# Reading a minibinder interface on a defence against restriction A protein

The starting design is a 65-residue minibinder with three helices. Its target is the Defence against restriction A N-terminal domain-containing protein from Enterobacteriaceae.

Target sequence: MYKDHFPQACPSSIKEGLSCWRVFIDMDVDNPSKIKTSVELIEVGVKTIRMKKNAAEGSEKTVFLVDKIPGITFIKIRPSDKKPSVWNTSISSFYKHDVEIGKTFPVGIRTTKSAAFRTATKKVEQSMQEYTDTIAKLENDYVKNETEIAEYKNELAAYQTILQTLKRMAKRHLKQ

Starting design: MTKKQLDKLAQYLLEHLQDKLDSGEITREEWKERVAEYRELKKQQDKMSPDTYQKKLEALIDKYK

This is the structural model for those sequences.
Amino acid sequence: MYKDHFPQACPSSIKEGLSCWRVFIDMDVDNPSKIKTSVELIEVGVKTIRMKKNAAEGSEKTVFLVDKIPGITFIKIRPSDKKPSVWNTSISSFYKHDVEIGKTFPVGIRTTKSAAFRTATKKVEQSMQEYTDTIAKLENDYVKNETEIAEYKNELAAYQTILQTLKRMAKRHLKQ
Amino acid sequence: MTKKQLDKLAQYLLEHLQDKLDSGEITREEWKERVAEYRELKKQQDKMSPDTYQKKLEALIDKYK
């Protein structure tokens, strides 16, 4: 069972125009013998901060976050034009997140790239351990399901590829 | 939505389903069924209008959100 590693409270210093970060991981299992993987670092922009009626436990502010996806949620304006980048006027709710100041960010969203990569790496490492344990159990069953074992092994190998990609990306982004 | 936008939205659906599997909220068999439902819709994409595909994709997302 996944557990949120390194949970982070949304800081009171957060404000519109700042960026948070999350790691998007895609595993295409359409062909179980040829699993395709991809890893993206997603900038998650602080779009608005609003006073919220009925805010729980005295929190007065809700932070509305949106994944910055060029051409979909966000229109980038060059810095030379001295204008802020603009959000698209119609944004699917699936790109939106919210958090109350002082409450824990949604899983995977962090205020730094380093924390986002660390969180994603721990999630992948936990999944890999669970897959390893499950494979061991299935291989020790009285009646083995060889197809299921092979599927788990292929998915574990896909997670190993994802982990190596995460490590390379983290190294690249920390040097910058 | 454009095809690029719809493909991205479908990727988010698949991420969400994977997260539910990883958290234990759904079983592996439920996950396979839900992914297969999306795949069947995807196979039919070229046989329907983009608006119809978008509507069906959004319905799947609402169903499994």

The binder's first helix lies across target strands carrying Arg22, Phe24, Glu40 and Asp67. Its second helix meets the target's Val29 and Asp30 loop and an acidic helix bearing Glu151 and Glu155, while its third reaches target Phe94.

All structures and effects on binding described here come from computational prediction, not from experiments. Each mutant is built on and compared with the baseline, the best design so far. Substitutions always refer to the binder.

## The central strands and their flanks

Q: What does Tyr12Glu/Arg39Ser do to the starting design?

A: The mutant ranks far worse and is set aside. In the baseline, Tyr12 on binder helix 1 hydrogen-bonds to target Arg22 and Asp67 amid Phe24, Ile69, Phe94 and Tyr95. Binder Arg39 on helix 2 holds the target's Val29 loop. The mutant cannot be placed reliably. Glutamate plausibly suits this largely nonpolar site poorly, but either substitution could contribute.

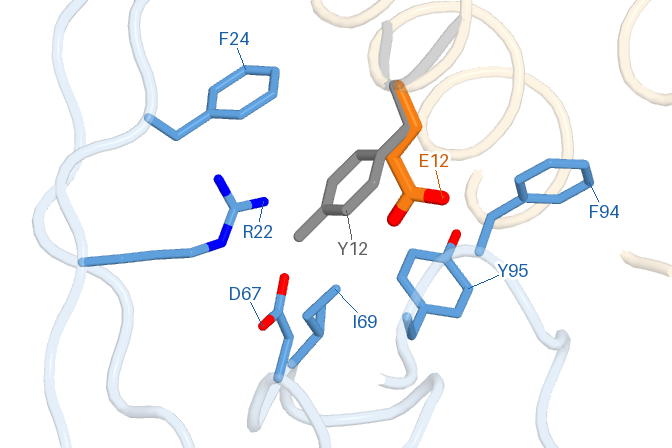
Tyr12Glu laid onto the baseline pose, with the old side chain gray, the new one orange, and target Arg22, Phe24, Asp67, Ile69, Phe94 and Tyr95 blue. These views use one predicted model apiece and draw its polar contacts as dashes; the description keeps to bonds found in a majority of the models.

Q: How does Tyr12Met/Asp62Asn fare?

A: It scores far below the baseline and has no dependable pose. Binder Asp62, on helix 3, has no lasting target contact to lose, so suspicion falls on position 12. Methionine is nonpolar but lacks tyrosine's ring and hydrogen-bonding hydroxyl.

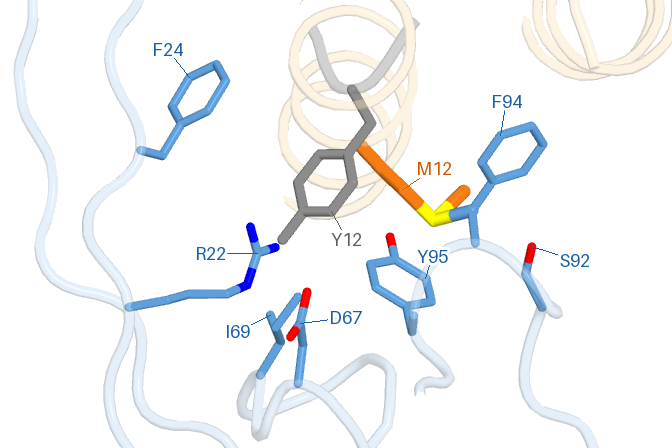
Tyr12Met among target Arg22, Phe24, Asp67, Phe94 and Tyr95.

Q: What follows from Glu15Asp/Arg28His?

A: The pair is predicted to bind far worse. In the baseline, binder Glu15 on helix 1 forms a salt bridge with target Arg22 and touches Phe24. Binder Arg28 on helix 2 pairs with target Glu155 alongside Tyr152. The shorter replacements may not reach these partners, but the mutant's placement is uncertain and the two effects cannot be separated.

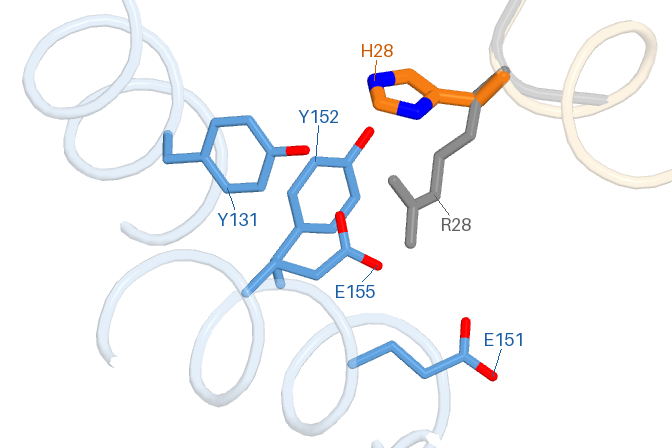
Arg28His laid onto the baseline pose, near target Tyr131, Glu151, Tyr152 and Glu155.

Q: How does Arg39Asn/Ile61Met compare?

A: It outperforms the baseline in silico by a wide margin, and both substitutions carry forward. Binder Arg39 hydrogen-bonds to the backbone of target Val29, whereas Asn39 bonds to neighboring Asp30. On binder helix 3, Met61 rests against target Phe94, as isoleucine does. A compact amide may fit the loop better, or flexible methionine may fit the ring better; neither is tested alone.

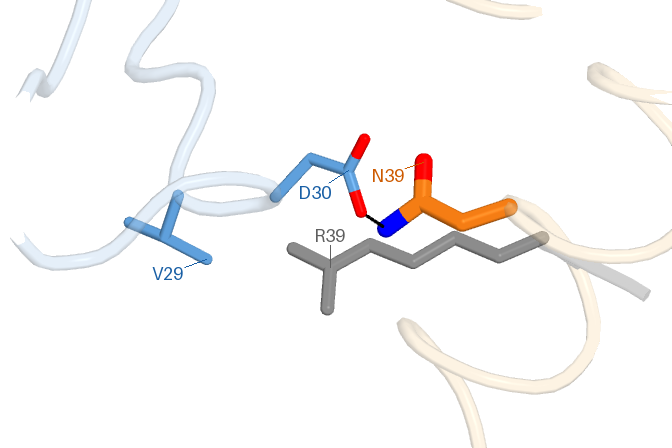
Arg39Asn beside target Val29 and Asp30.

## Along the first helix

Q: What is the effect of Leu9Ile?

A: It ranks about the same, so leucine stays. Binder Leu9 leans on target Tyr95, while isoleucine only grazes Tyr95 and Ile72. Binder Tyr12 loses contact with target Phe94, but binder Gln11 gains contact with target Asp26. These and other shifts may offset one another.

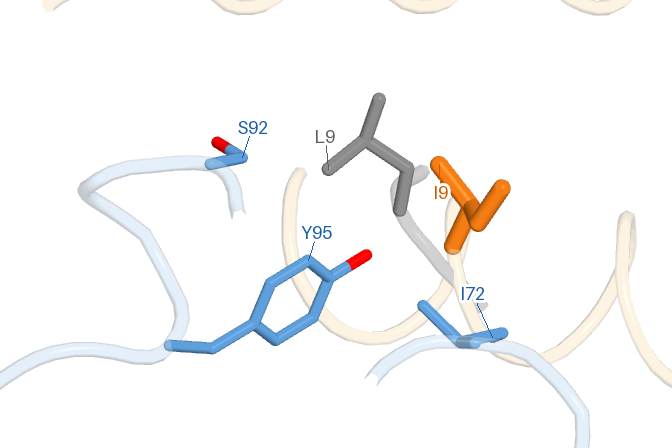
Leu9Ile near target Ile72, Ser92 and Tyr95.

Q: What happens with Leu14Arg?

A: This substitution is predicted to stabilize the complex and joins the baseline. Binder Leu14 scarcely reaches target Asp26, whereas arginine forms salt bridges with Asp26 and Asp28. Binder Gln11 also settles against target Asp26. A long, positive side chain appears to complement an acidic stretch of strand that leucine leaves largely unused.

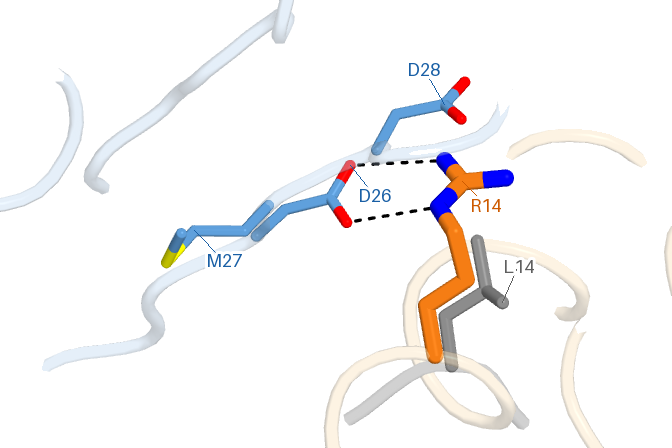
Leu14Arg beside target Asp26, Met27 and Asp28.

Q: Where does Lys8Glu rank?

A: It is roughly level with the baseline, which keeps lysine. Binder Lys8 forms a salt bridge with target Glu40 and touches Ile72 and Tyr95. Glutamate merely brushes the target loop at Ile69, Pro70 and Ile72. Since reversing the charge changes so little, that salt bridge seems dispensable.

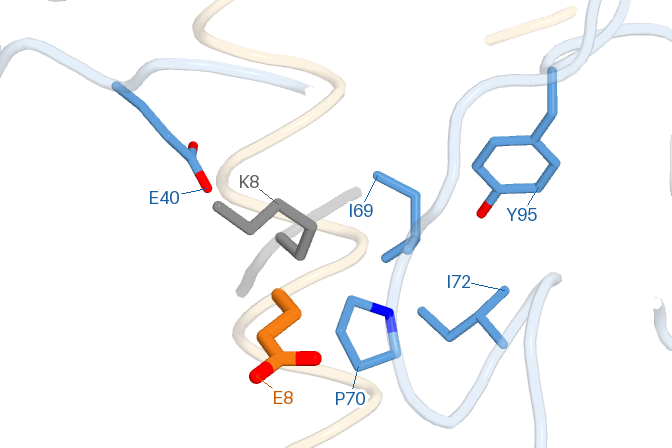
Lys8Glu with target Glu40, Ile69, Pro70, Ile72 and Tyr95.

Q: What does Gln11Tyr do?

A: It is predicted to destabilize the complex severely. Binder Gln11 fits against target Phe24 and Asp26 and hydrogen-bonds to the latter. With tyrosine, no trustworthy arrangement emerges. A bulky ring may crowd this spot, although that is only an inference.

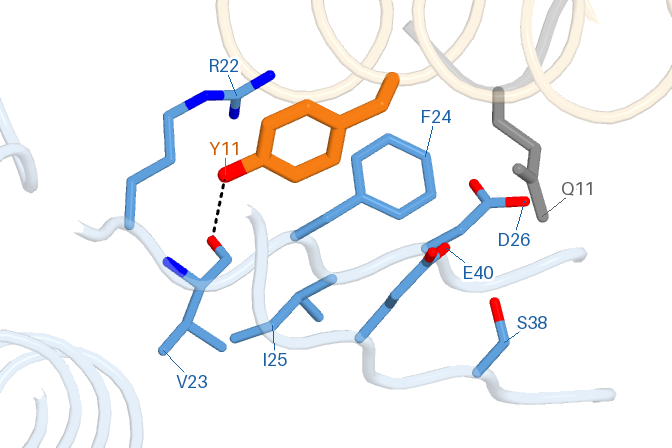
Gln11Tyr near target Arg22, Phe24, Asp26, Ser38 and Glu40.

## The target's acidic helix and acidic strand

Q: How does Arg28Trp fare?

A: It underperforms in silico, so arginine remains. In this baseline, binder Arg28 forms salt bridges with target Glu151 and Glu155. Tryptophan spreads over target Glu148, Glu151, Tyr152 and Glu155 without supplying a charge. Contacts also shift on binder helix 1, where Gln11 loses its hydrogen bond to target Asp26 and Arg14 its salt bridge to target Asp28. Part of the cost may therefore arise away from the substitution.

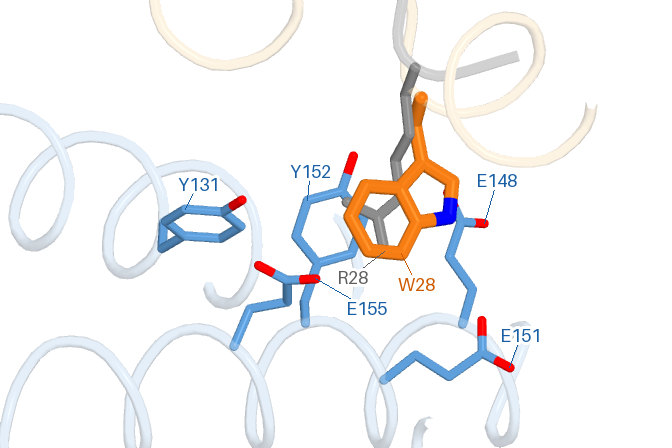
Arg28Trp against target Glu148, Glu151, Tyr152 and Glu155.

Q: What comes of Arg14Tyr/Glu58Ser?

A: The mutant scores far below the baseline. Binder Tyr14 touches target Met27 and Val29 in place of arginine's salt bridges to Asp26 and Asp28. On binder helix 3, Ser58 gives up the contact that glutamate makes with target Phe94. Lost charge pairing is a likely cause, though this mutant alone cannot establish it.

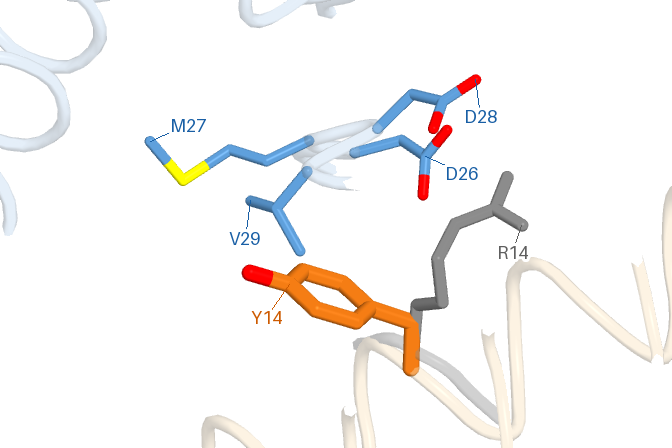
Arg14Tyr, from the double mutant, with target Asp26, Met27, Asp28 and Val29.

Q: How does Gln11Asn/Arg28Tyr compare?

A: It is predicted to bind far worse, and its position on the target is unresolved. Asparagine may be too short to keep binder Gln11's hydrogen bond to target Asp26. Tyrosine cannot reproduce binder Arg28's salt bridges to the acidic helix. Either change, or both, could be responsible.

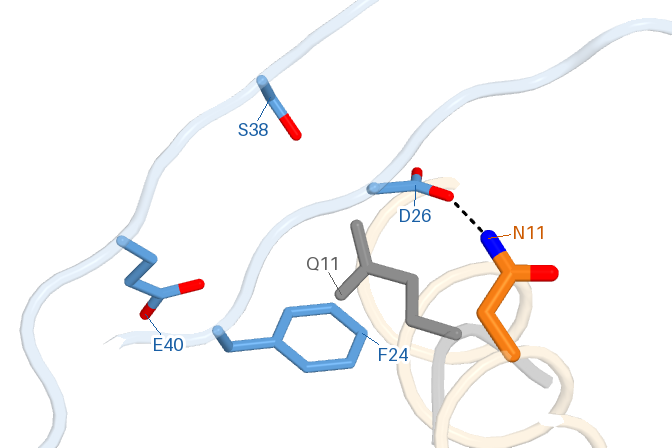
Gln11Asn near target Phe24, Asp26, Ser38 and Glu40.

Q: What does Arg14Tyr do alone?

A: It ranks far worse and yields no reliable pose. Binder Glu58 is intact here, so the change at position 14 is enough for a large loss. Tyrosine cannot pair with the charges of target Asp26 and Asp28. Uncharged leucine still allows a defined pose, so the ring's shape may add to the problem.

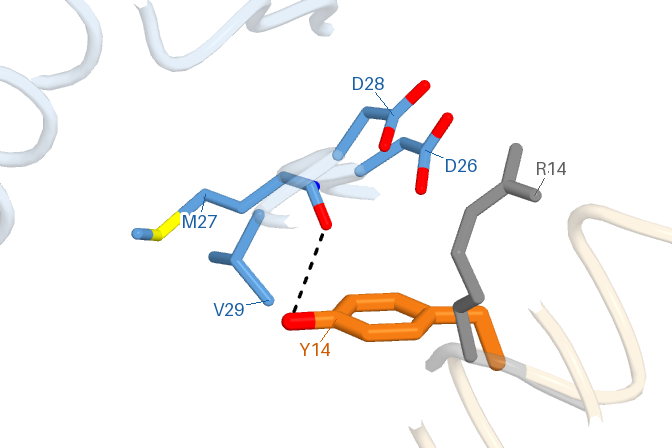
Arg14Tyr alone, beside target Asp26, Met27, Asp28 and Val29.

Q: What is the effect of Lys8Glu/Arg28His?

A: The pair scores about level with the baseline and is not kept. Binder Glu8 again lacks the salt bridge to target Glu40. Binder His28 replaces arginine's salt bridges with hydrogen bonds to target Tyr131, Tyr152 and Glu155, which may compensate. This tolerance points to Glu15Asp as the likelier problem in Glu15Asp/Arg28His, although the baselines differ.

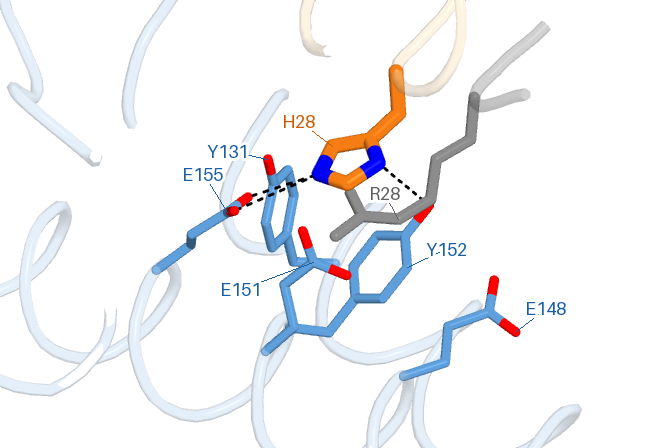
Arg28His among target Tyr131, Glu151, Tyr152 and Glu155.

## Nonpolar contacts at target Val29 and Phe94

Q: What happens with Trp31Asn?

A: Predicted binding is essentially unchanged, and the baseline stands. Trp31 on binder helix 2 lies against target Val29, while asparagine finds no steady partner. Elsewhere, binder Asp22 gains a salt bridge with target Lys123. Either the tryptophan contributes little or the new pairing makes up for it.

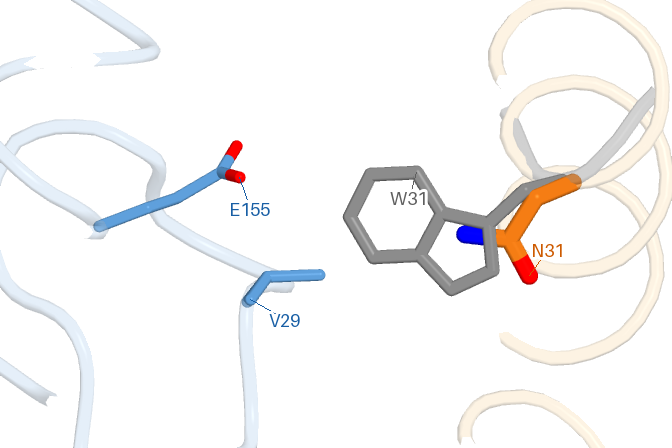
Trp31Asn with target Val29 and Glu155.

Q: Where does Leu9Phe rank?

A: It ranks alongside the baseline and is not carried forward. Binder Leu9 now touches target Phe94 and Tyr95, whereas phenylalanine keeps only Phe94. Together with Leu9Ile, this suggests that the position accepts several nonpolar shapes.

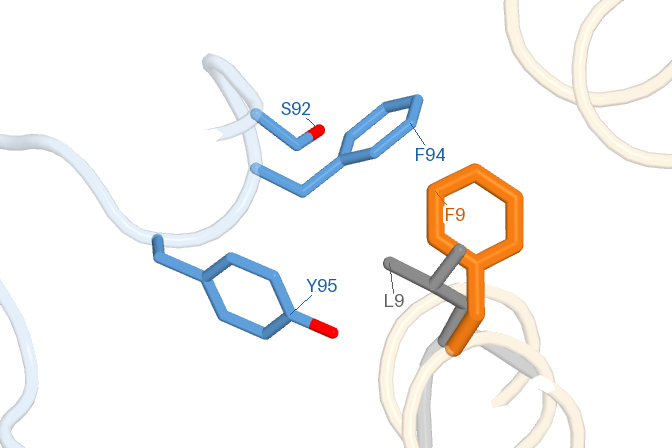
Leu9Phe near target Ser92, Phe94 and Tyr95.

## The whole interface

The best design of the series carries Leu14Arg/Arg39Asn/Ile61Met. It ranks far better than the start, and its interface is predicted with confidence.

Final design: MTKKQLDKLAQYLREHLQDKLDSGEITREEWKERVAEYNELKKQQDKMSPDTYQKKLEALMDKYK

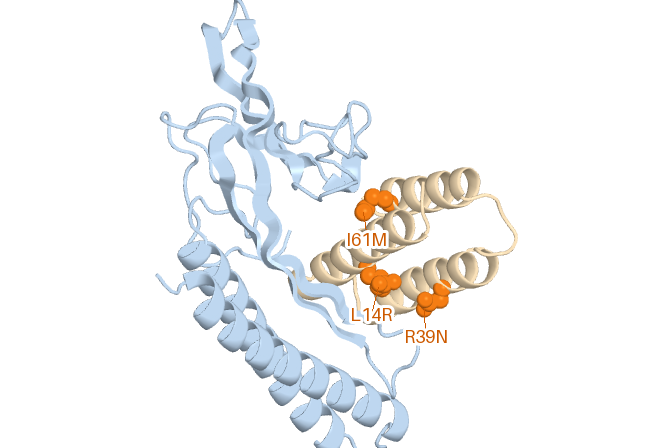
The final complex, with the target pale blue, the binder pale orange, and binder Arg14, Asn39 and Met61 as orange spheres.

The predictions favor a first helix that matches the target's strands in both shape and charge. The clearest evidence supports binder Arg14 facing target Asp26 and Asp28, and binder Gln11 fitting against target Phe24 and Asp26. Tyrosine is strongly disfavored at either position. Binder Tyr12, with its ring and hydroxyl, and binder Glu15, with its reach to target Arg22, also appear to carry the interface. Removing that ring or shortening that acid looks costly, though both are tested only in double mutants.

On the binder's other helices, the predictions favor Asn39 and Met61 together, placing a small amide at target Asp30 and a flexible nonpolar chain at target Phe94. Binder position 28 seems to suit side chains that form salt bridges or hydrogen bonds with the acidic helix, as arginine and histidine do. Tryptophan is best avoided there, and tyrosine remains suspect.

Binder positions 8, 9 and 31 all touch the target, yet the substitutions tried there leave predicted binding about the same. They appear to offer room for variation, provided the contacts at binder positions 11, 12, 14 and 15 are preserved.